# Interface mutations in a minibinder against Mytilus R-type lectin 1

The target is R-type lectin 1 from Mytilus.

Target sequence: MVDVAAGKYFIQNKLNGFRLFYNDDREDLGCFDGEMFEDQLWFISKKSNGYYSIVRDRKHLCYDGCALSMTDVARDNSLWVFEEDGDNKGFVRIINKVYNDNVFYAADEDELNGSGDENDDQVWLLIRKSD

Starting minibinder sequence: QLFYPDVSEEEAERLAEEGRRYIEEHREEVEEAEREEEEEEEGEAGSAGVLDLDNPVVARFLERYGLSTFFKLLNRGYSIREILAAFRVYERSQ

All structures and effects on binding described here are computed with a model rather than measured.

## The helices and the central loop

The first step mutates Ile80 to Phe in the binder's fourth helix, and the prediction is essentially unchanged. Isoleucine only grazes target Leu125, whereas the larger ring rests against both Leu125 and Gly90. The added contact brings no evident benefit, and the starting design remains the parent, the design on which the next mutations are made.

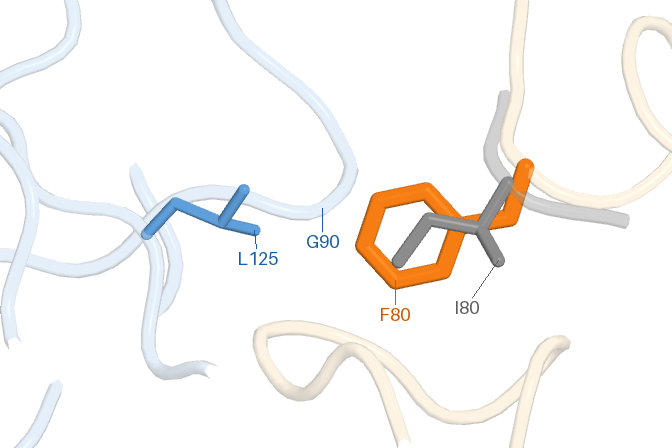
Ile80 to Phe, with the old side chain in gray, the new one in orange, and target Gly90 and Leu125 in blue. Dashes in these pictures mark polar contacts in a single prediction; a bond that most other predictions lack is treated as absent in the text.

Ala48 to Gly and Val50 to Phe in the binder's central loop, combined with Leu74 to Phe in its third helix, are disfavored by the calculation. Phe50 reaches target Val4 as well as Leu126, and Phe74 keeps the leucine's partners. However, binder Gly49 loses its backbone hydrogen bond to target Leu126, suggesting that added flexibility or bulk unsettles the loop.

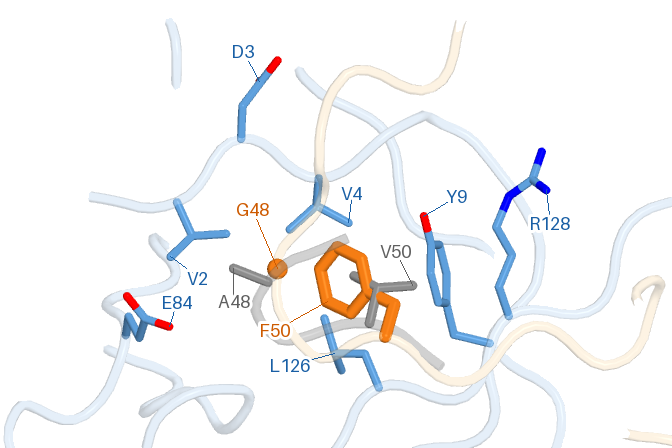
Val50 to Phe and Ala48 to Gly, near target Val2, Val4, Glu84 and Leu126.

Mutating Ala33 to Glu in the binder's first helix makes no appreciable difference to the prediction. Neither residue has a lasting contact with the target, and the parent is retained.

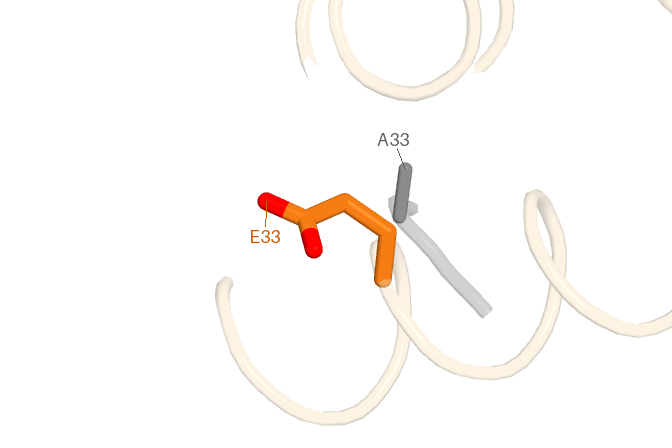
Ala33 to Glu, with no target residue near enough to be drawn.

The next step pairs Leu53 to Arg in the loop with Leu67 to Trp in the third helix, and comes out far behind in the prediction. In the parent, both leucines lie against target Ile127, with Leu53 also meeting target Phe10 and Leu67 meeting target Met36. The variant cannot be placed reliably on the target. A charge and a bulky ring may each disturb this nonpolar patch, but their effects are not separated here.

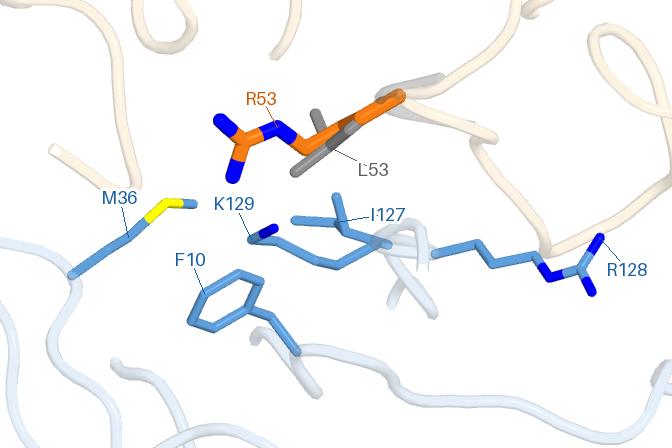
Leu53 to Arg, among target Phe10, Met36, Ile127, Arg128 and Lys129.

## The surface around target Lys14 and Phe91

Asn75 to Gln, in the binder's third helix, is strongly favored by the calculation and gives a new parent. Asparagine lies against target Lys14 and hydrogen-bonds to both its side chain and its backbone, while glutamine keeps only the backbone bond. Elsewhere, binder Ala48 gains contact with target Glu84, but binder Phe3 leaves target Phe37 and binder Asp54 loses its bond to the backbone of target Ser130. The longer amide may reach Lys14 with less strain, although the contacts do not explain so large a gain.

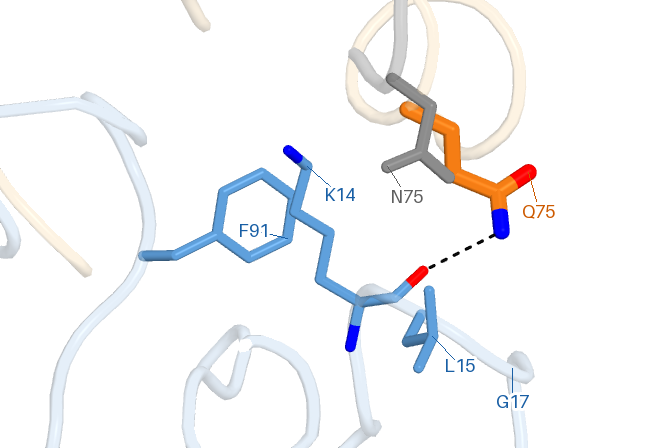
Asn75 to Gln, beside target Lys14, Leu15, Gly17 and Phe91.

On this background, Ile80 to Asn comes out level with the parent and is not kept. The polar side chain gives up faint contacts with target Gly90 and Leu125, again suggesting that position 80 contributes little.

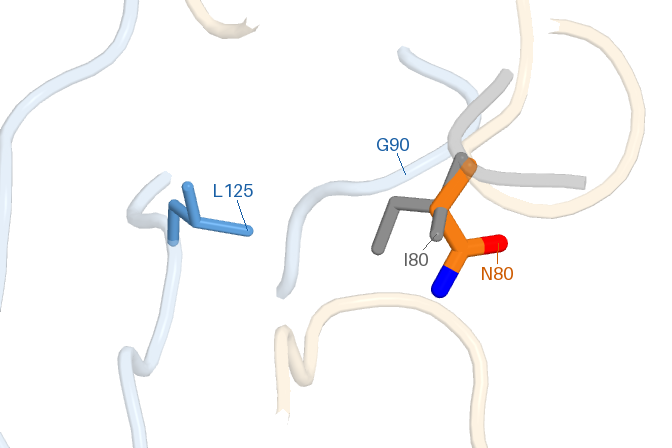
Ile80 to Asn, with target Gly90 and Leu125.

Together, Asp54 to Ser, Leu74 to Gln and Ile80 to Thr fall behind in the prediction. In the loop, Ser54 loses the aspartate's hydrogen bond to target Ser130. Gln74 still lies on target Phe91 and Leu125, but presents a polar amide to nonpolar partners. Either change is a likelier cause than Thr80, which gives up only marginal contacts.

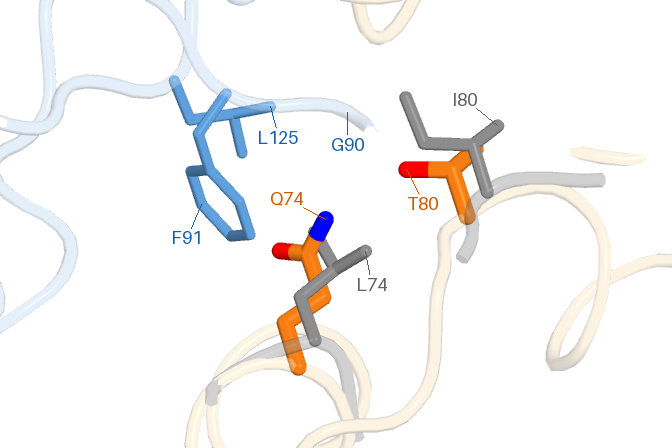
Leu74 to Gln and Ile80 to Thr, with target Gly90, Phe91 and Leu125.

Leu67 to Ala and Phe71 to Leu, both in the third helix, are heavily disfavored by the calculation. Alanine only brushes target Met36 and Ile127, which the leucine covered. Phe71 spans target Gln12, Lys14, Gly17 and Leu125, whereas Leu71 meets just Lys14 and Phe91. Shrinking both side chains probably leaves this face underfilled, despite new contacts from binder Phe3 and Tyr4 to target Met36.

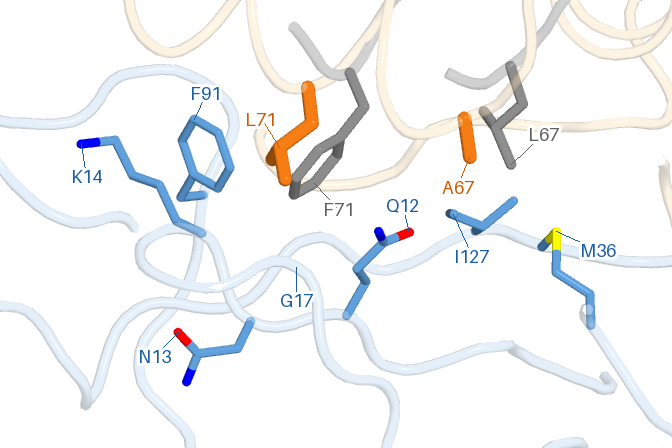
Phe71 to Leu and Leu67 to Ala, facing target Gln12, Lys14, Met36, Phe91 and Ile127.

## The patch at target Val92 and the neighboring helix contacts

With Gly49 to Phe and Asp54 to His, the binder comes out ahead in the prediction, and both loop mutations are carried forward. Phe49 trades the glycine's backbone bond to target Leu126 for contact with target Val2, Glu84, Gly90 and Val92. His54 bonds to the backbone of target Lys129 instead of to Ser130, while binder Asp52 loses its salt bridge to target Arg128. Covering a partly nonpolar patch plausibly outweighs the lost polar contacts, though neither mutation is tested alone.

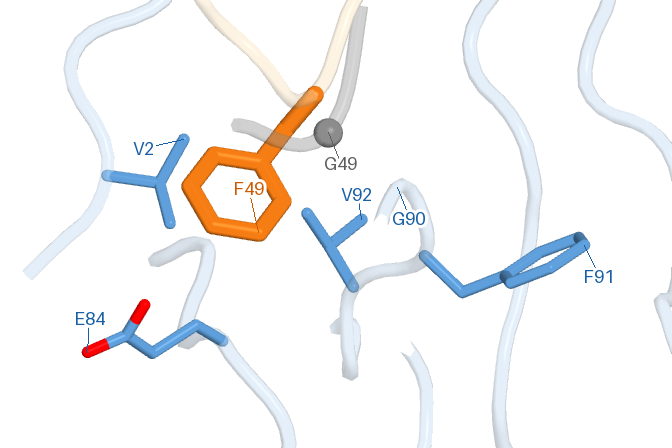
Gly49 to Phe, with target Val2, Glu84, Gly90, Phe91 and Val92.

The combination of Phe71 to Tyr, Gln75 to Asp and Ile80 to Val is strongly disfavored by the calculation. No dependable model of the complex emerges, so any explanation rests on the parent. Tyrosine adds a hydroxyl to a closely surrounded ring, and aspartate cannot donate the hydrogen bond that glutamine presumably offers to the backbone of target Lys14.

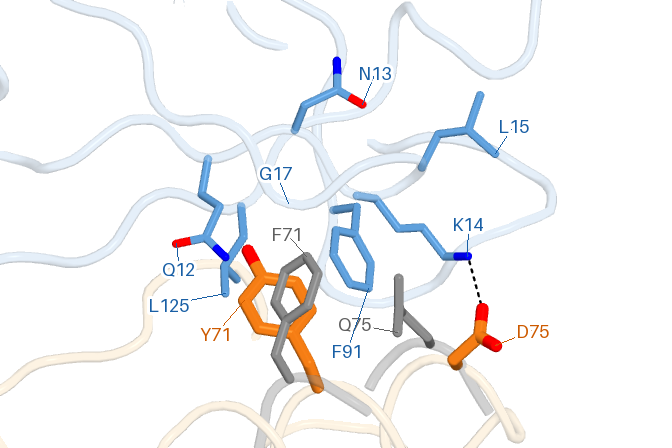
Phe71 to Tyr and Gln75 to Asp, near target Gln12, Lys14, Gly17, Phe91 and Leu125.

Phe49 to Pro, His54 to Asp and Phe71 to Arg leave the prediction about where it was, and the parent stands. Proline covers much of the same patch around target Val92, and Asp54 recovers its bond to target Ser130. Arg71 lies along target Gln12, Lys14 and Gly17 and bonds to the Lys14 backbone, so its long chain may partly stand in for the ring. New backbone bonds from binder Gly46 and Ala48 to target Asp3 could also offset losses.

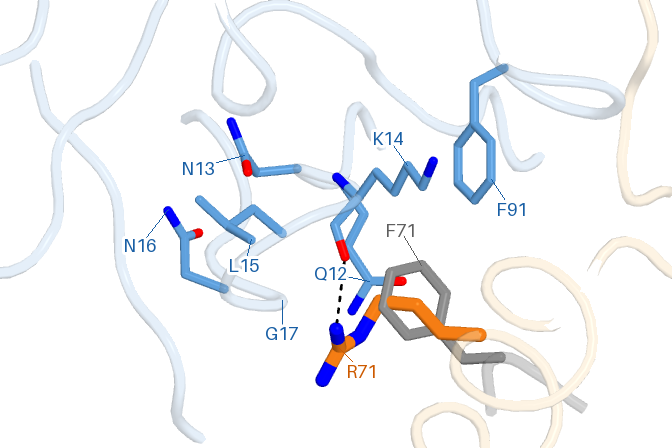
Phe71 to Arg, alongside target Gln12, Lys14, Gly17 and Phe91.

A step combining Asp52 to Ala, Phe71 to Tyr and Leu74 to Met ends far behind in the prediction. In the parent, Asp52 rests on target Arg128, and the two helix residues share target Phe91 and Leu125. The variant has no trustworthy placement. Tyr71 is common to this and an earlier poorly placed variant, which makes it a suspect without isolating it.

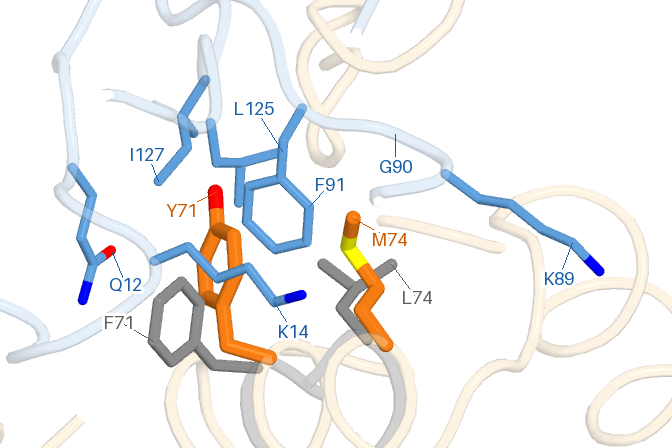
Phe71 to Tyr and Leu74 to Met, overlaid on the parent's pose near target Gln12, Lys14, Phe91 and Leu125.

Phe49 to His, Leu51 to Ala and Phe71 to Val are sharply disfavored by the calculation. The parent's Leu51 sits against target Leu125 and Ile127, while its backbone pairs with target Leu126 and Arg128. The variant's position is too uncertain for contacts to be assigned, but removing nonpolar surface from both loop and helix is a plausible cause.

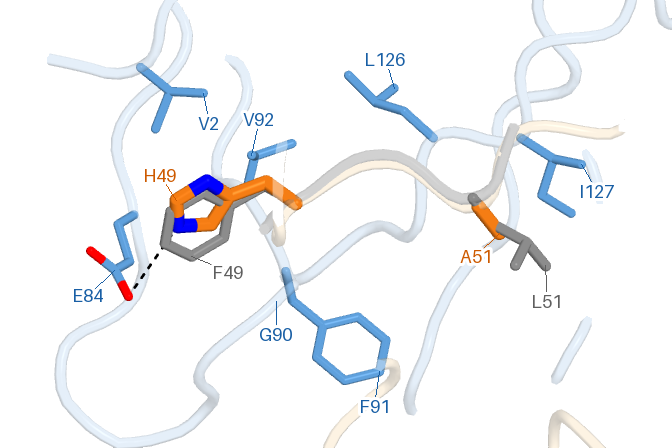
Phe49 to His and Leu51 to Ala, with target Val2, Glu84, Val92, Leu126 and Ile127.

## The face formed by target Gln12, Met36 and Ile127

Leu2 to Asn, near the binder's N-terminus, and Leu67 to Phe come out roughly even with the parent and are not adopted. Asn2 loses contact with target Glu38 and only skims Lys129. Phe67 keeps target Met36 and Ile127 and adds Gln12. A ring evidently fits here in the model, though a gain and a loss could be cancelling.

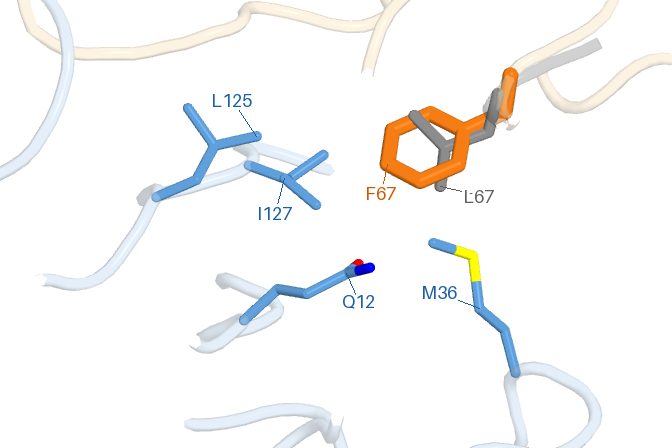
Leu67 to Phe, with target Gln12, Met36, Leu125 and Ile127.

Val50 to Thr, Leu67 to Tyr and Leu74 to Met are favored by the calculation, and this variant becomes the parent. Tyr67 covers target Met36 and Ile127 and adds a hydrogen bond to Gln12, a good chemical match for a nonpolar patch bordered by an amide. Met74 extends to target Gly90 while keeping Phe91 and Leu125. Thr50 stays on target Tyr9 and exchanges Arg128 for Leu126. The new hydrogen bond is an appealing explanation, but the credit belongs to the set.

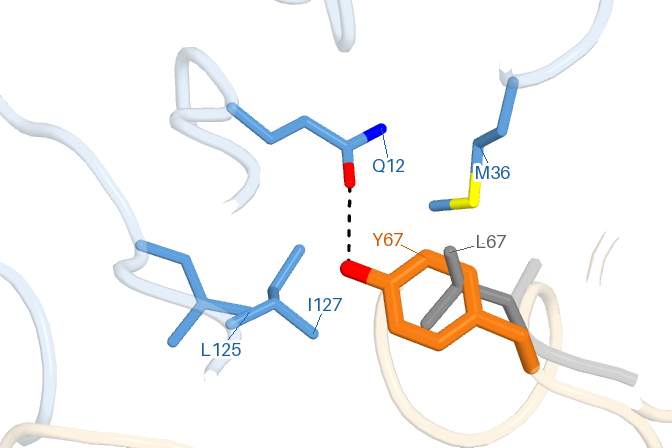
Leu67 to Tyr, with target Gln12, Met36, Leu125 and Ile127.

Mutating Tyr67 to Thr and Gln75 to Tyr puts the binder far behind in the prediction. The short threonine no longer holds any target contact. Tyr75 leans on target Lys14 and Phe91 without the glutamine's backbone bond, and binder Phe71 exchanges target Lys14 and Gly17 for Ile127. Losing the hydrogen bonds on either side of Phe71 may let the helix shift.

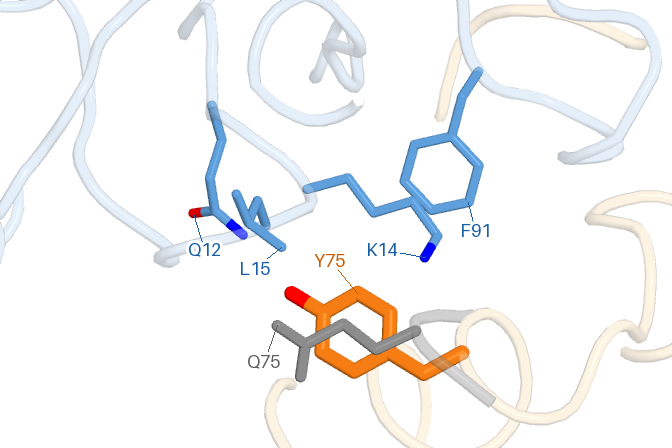
Gln75 to Tyr, beside target Gln12, Lys14, Leu15 and Phe91.

## The binder's N-terminus and the strand at target Lys129

Gln1 to Leu with Leu53 to Arg is disfavored by the calculation. Leu1 gives up the glutamine's contact with target Phe37. Arg53 keeps the backbone bond to target Arg128, but loses the packing against Ile127 and brings a positive charge close to target Lys129. Binder His54 also loses its bond to that lysine's backbone. Repulsion and lost nonpolar contact are likely contributors, consistent with the earlier Arg53 variant.

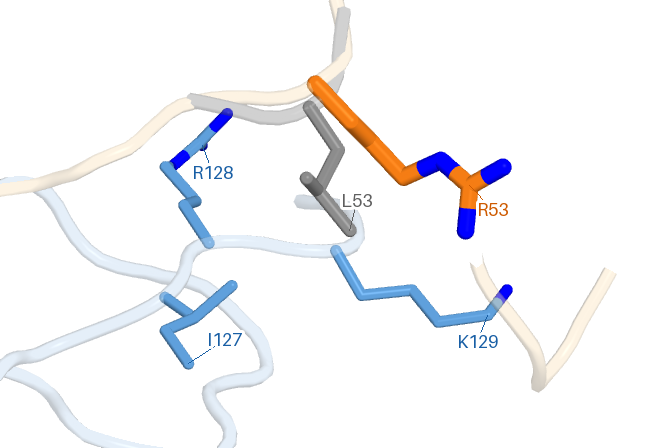
Leu53 to Arg, next to target Ile127, Arg128 and Lys129.

On its own, Gln1 to Arg is neither favored nor disfavored, and the parent is kept. The contact with target Phe37 disappears at no apparent cost, which points to Arg53 as the main liability in the preceding step.

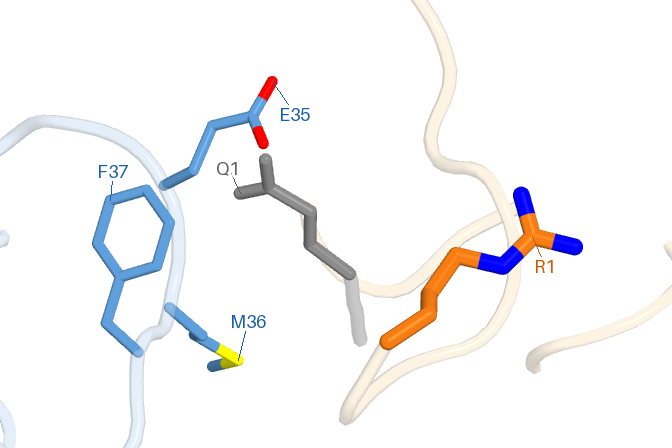
Gln1 to Arg, with target Glu35, Met36 and Phe37.

## The interface as a whole

The best design overall carries Gly49 to Phe, Val50 to Thr, Asp54 to His, Leu67 to Tyr, Leu74 to Met and Asn75 to Gln. It comes out far ahead of the starting design in the prediction, and its interface is modelled with confidence.

Final minibinder sequence: QLFYPDVSEEEAERLAEEGRRYIEEHREEVEEAEREEEEEEEGEAGSAFTLDLHNPVVARFLERYGYSTFFKLMQRGYSIREILAAFRVYERSQ

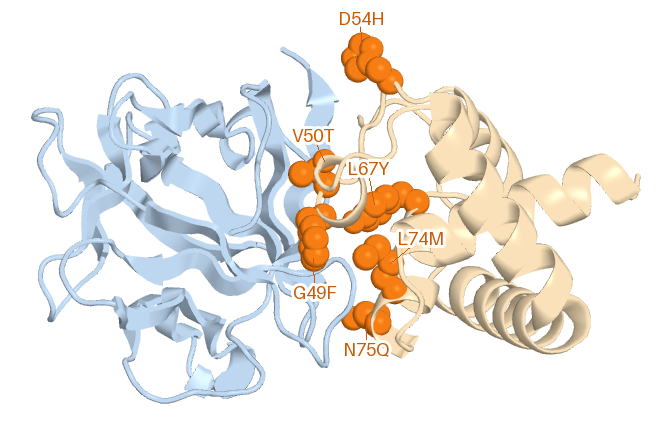
The final complex, with the target in pale blue, the binder in pale orange, and side chains that differ from the start as orange spheres.

The predictions favor a binder that engages this target with both a loop and a helix. In the loop, Leu51 and Leu53 pair their backbones with target Leu126 and Arg128 and place nonpolar side chains on target Ile127. A ring at binder position 49 covers the patch around target Val92, with Phe favored alongside His54, and Pro tolerated in one combination.

On the helix, the clearest single preference is for Gln75, bonded to the backbone of target Lys14. The favored arrangement also has Tyr67 reaching target Gln12, Phe71 at the center, and a nonpolar Met or Leu at position 74 against target Phe91 and Leu125. Binder positions 1, 33 and 80 appear indifferent to the single mutations tried.

The calculations argue against Arg at binder position 53, short side chains at 67, and Asp or Tyr at 75. Variants with Ala at 51, Trp at 67, Gln or Phe at 74, or Tyr, Leu or Val at 71 also fall behind, although Arg71 is tolerated in one setting. All of these cautions come from combined mutations, so they are less certain than the predicted preference for Gln75.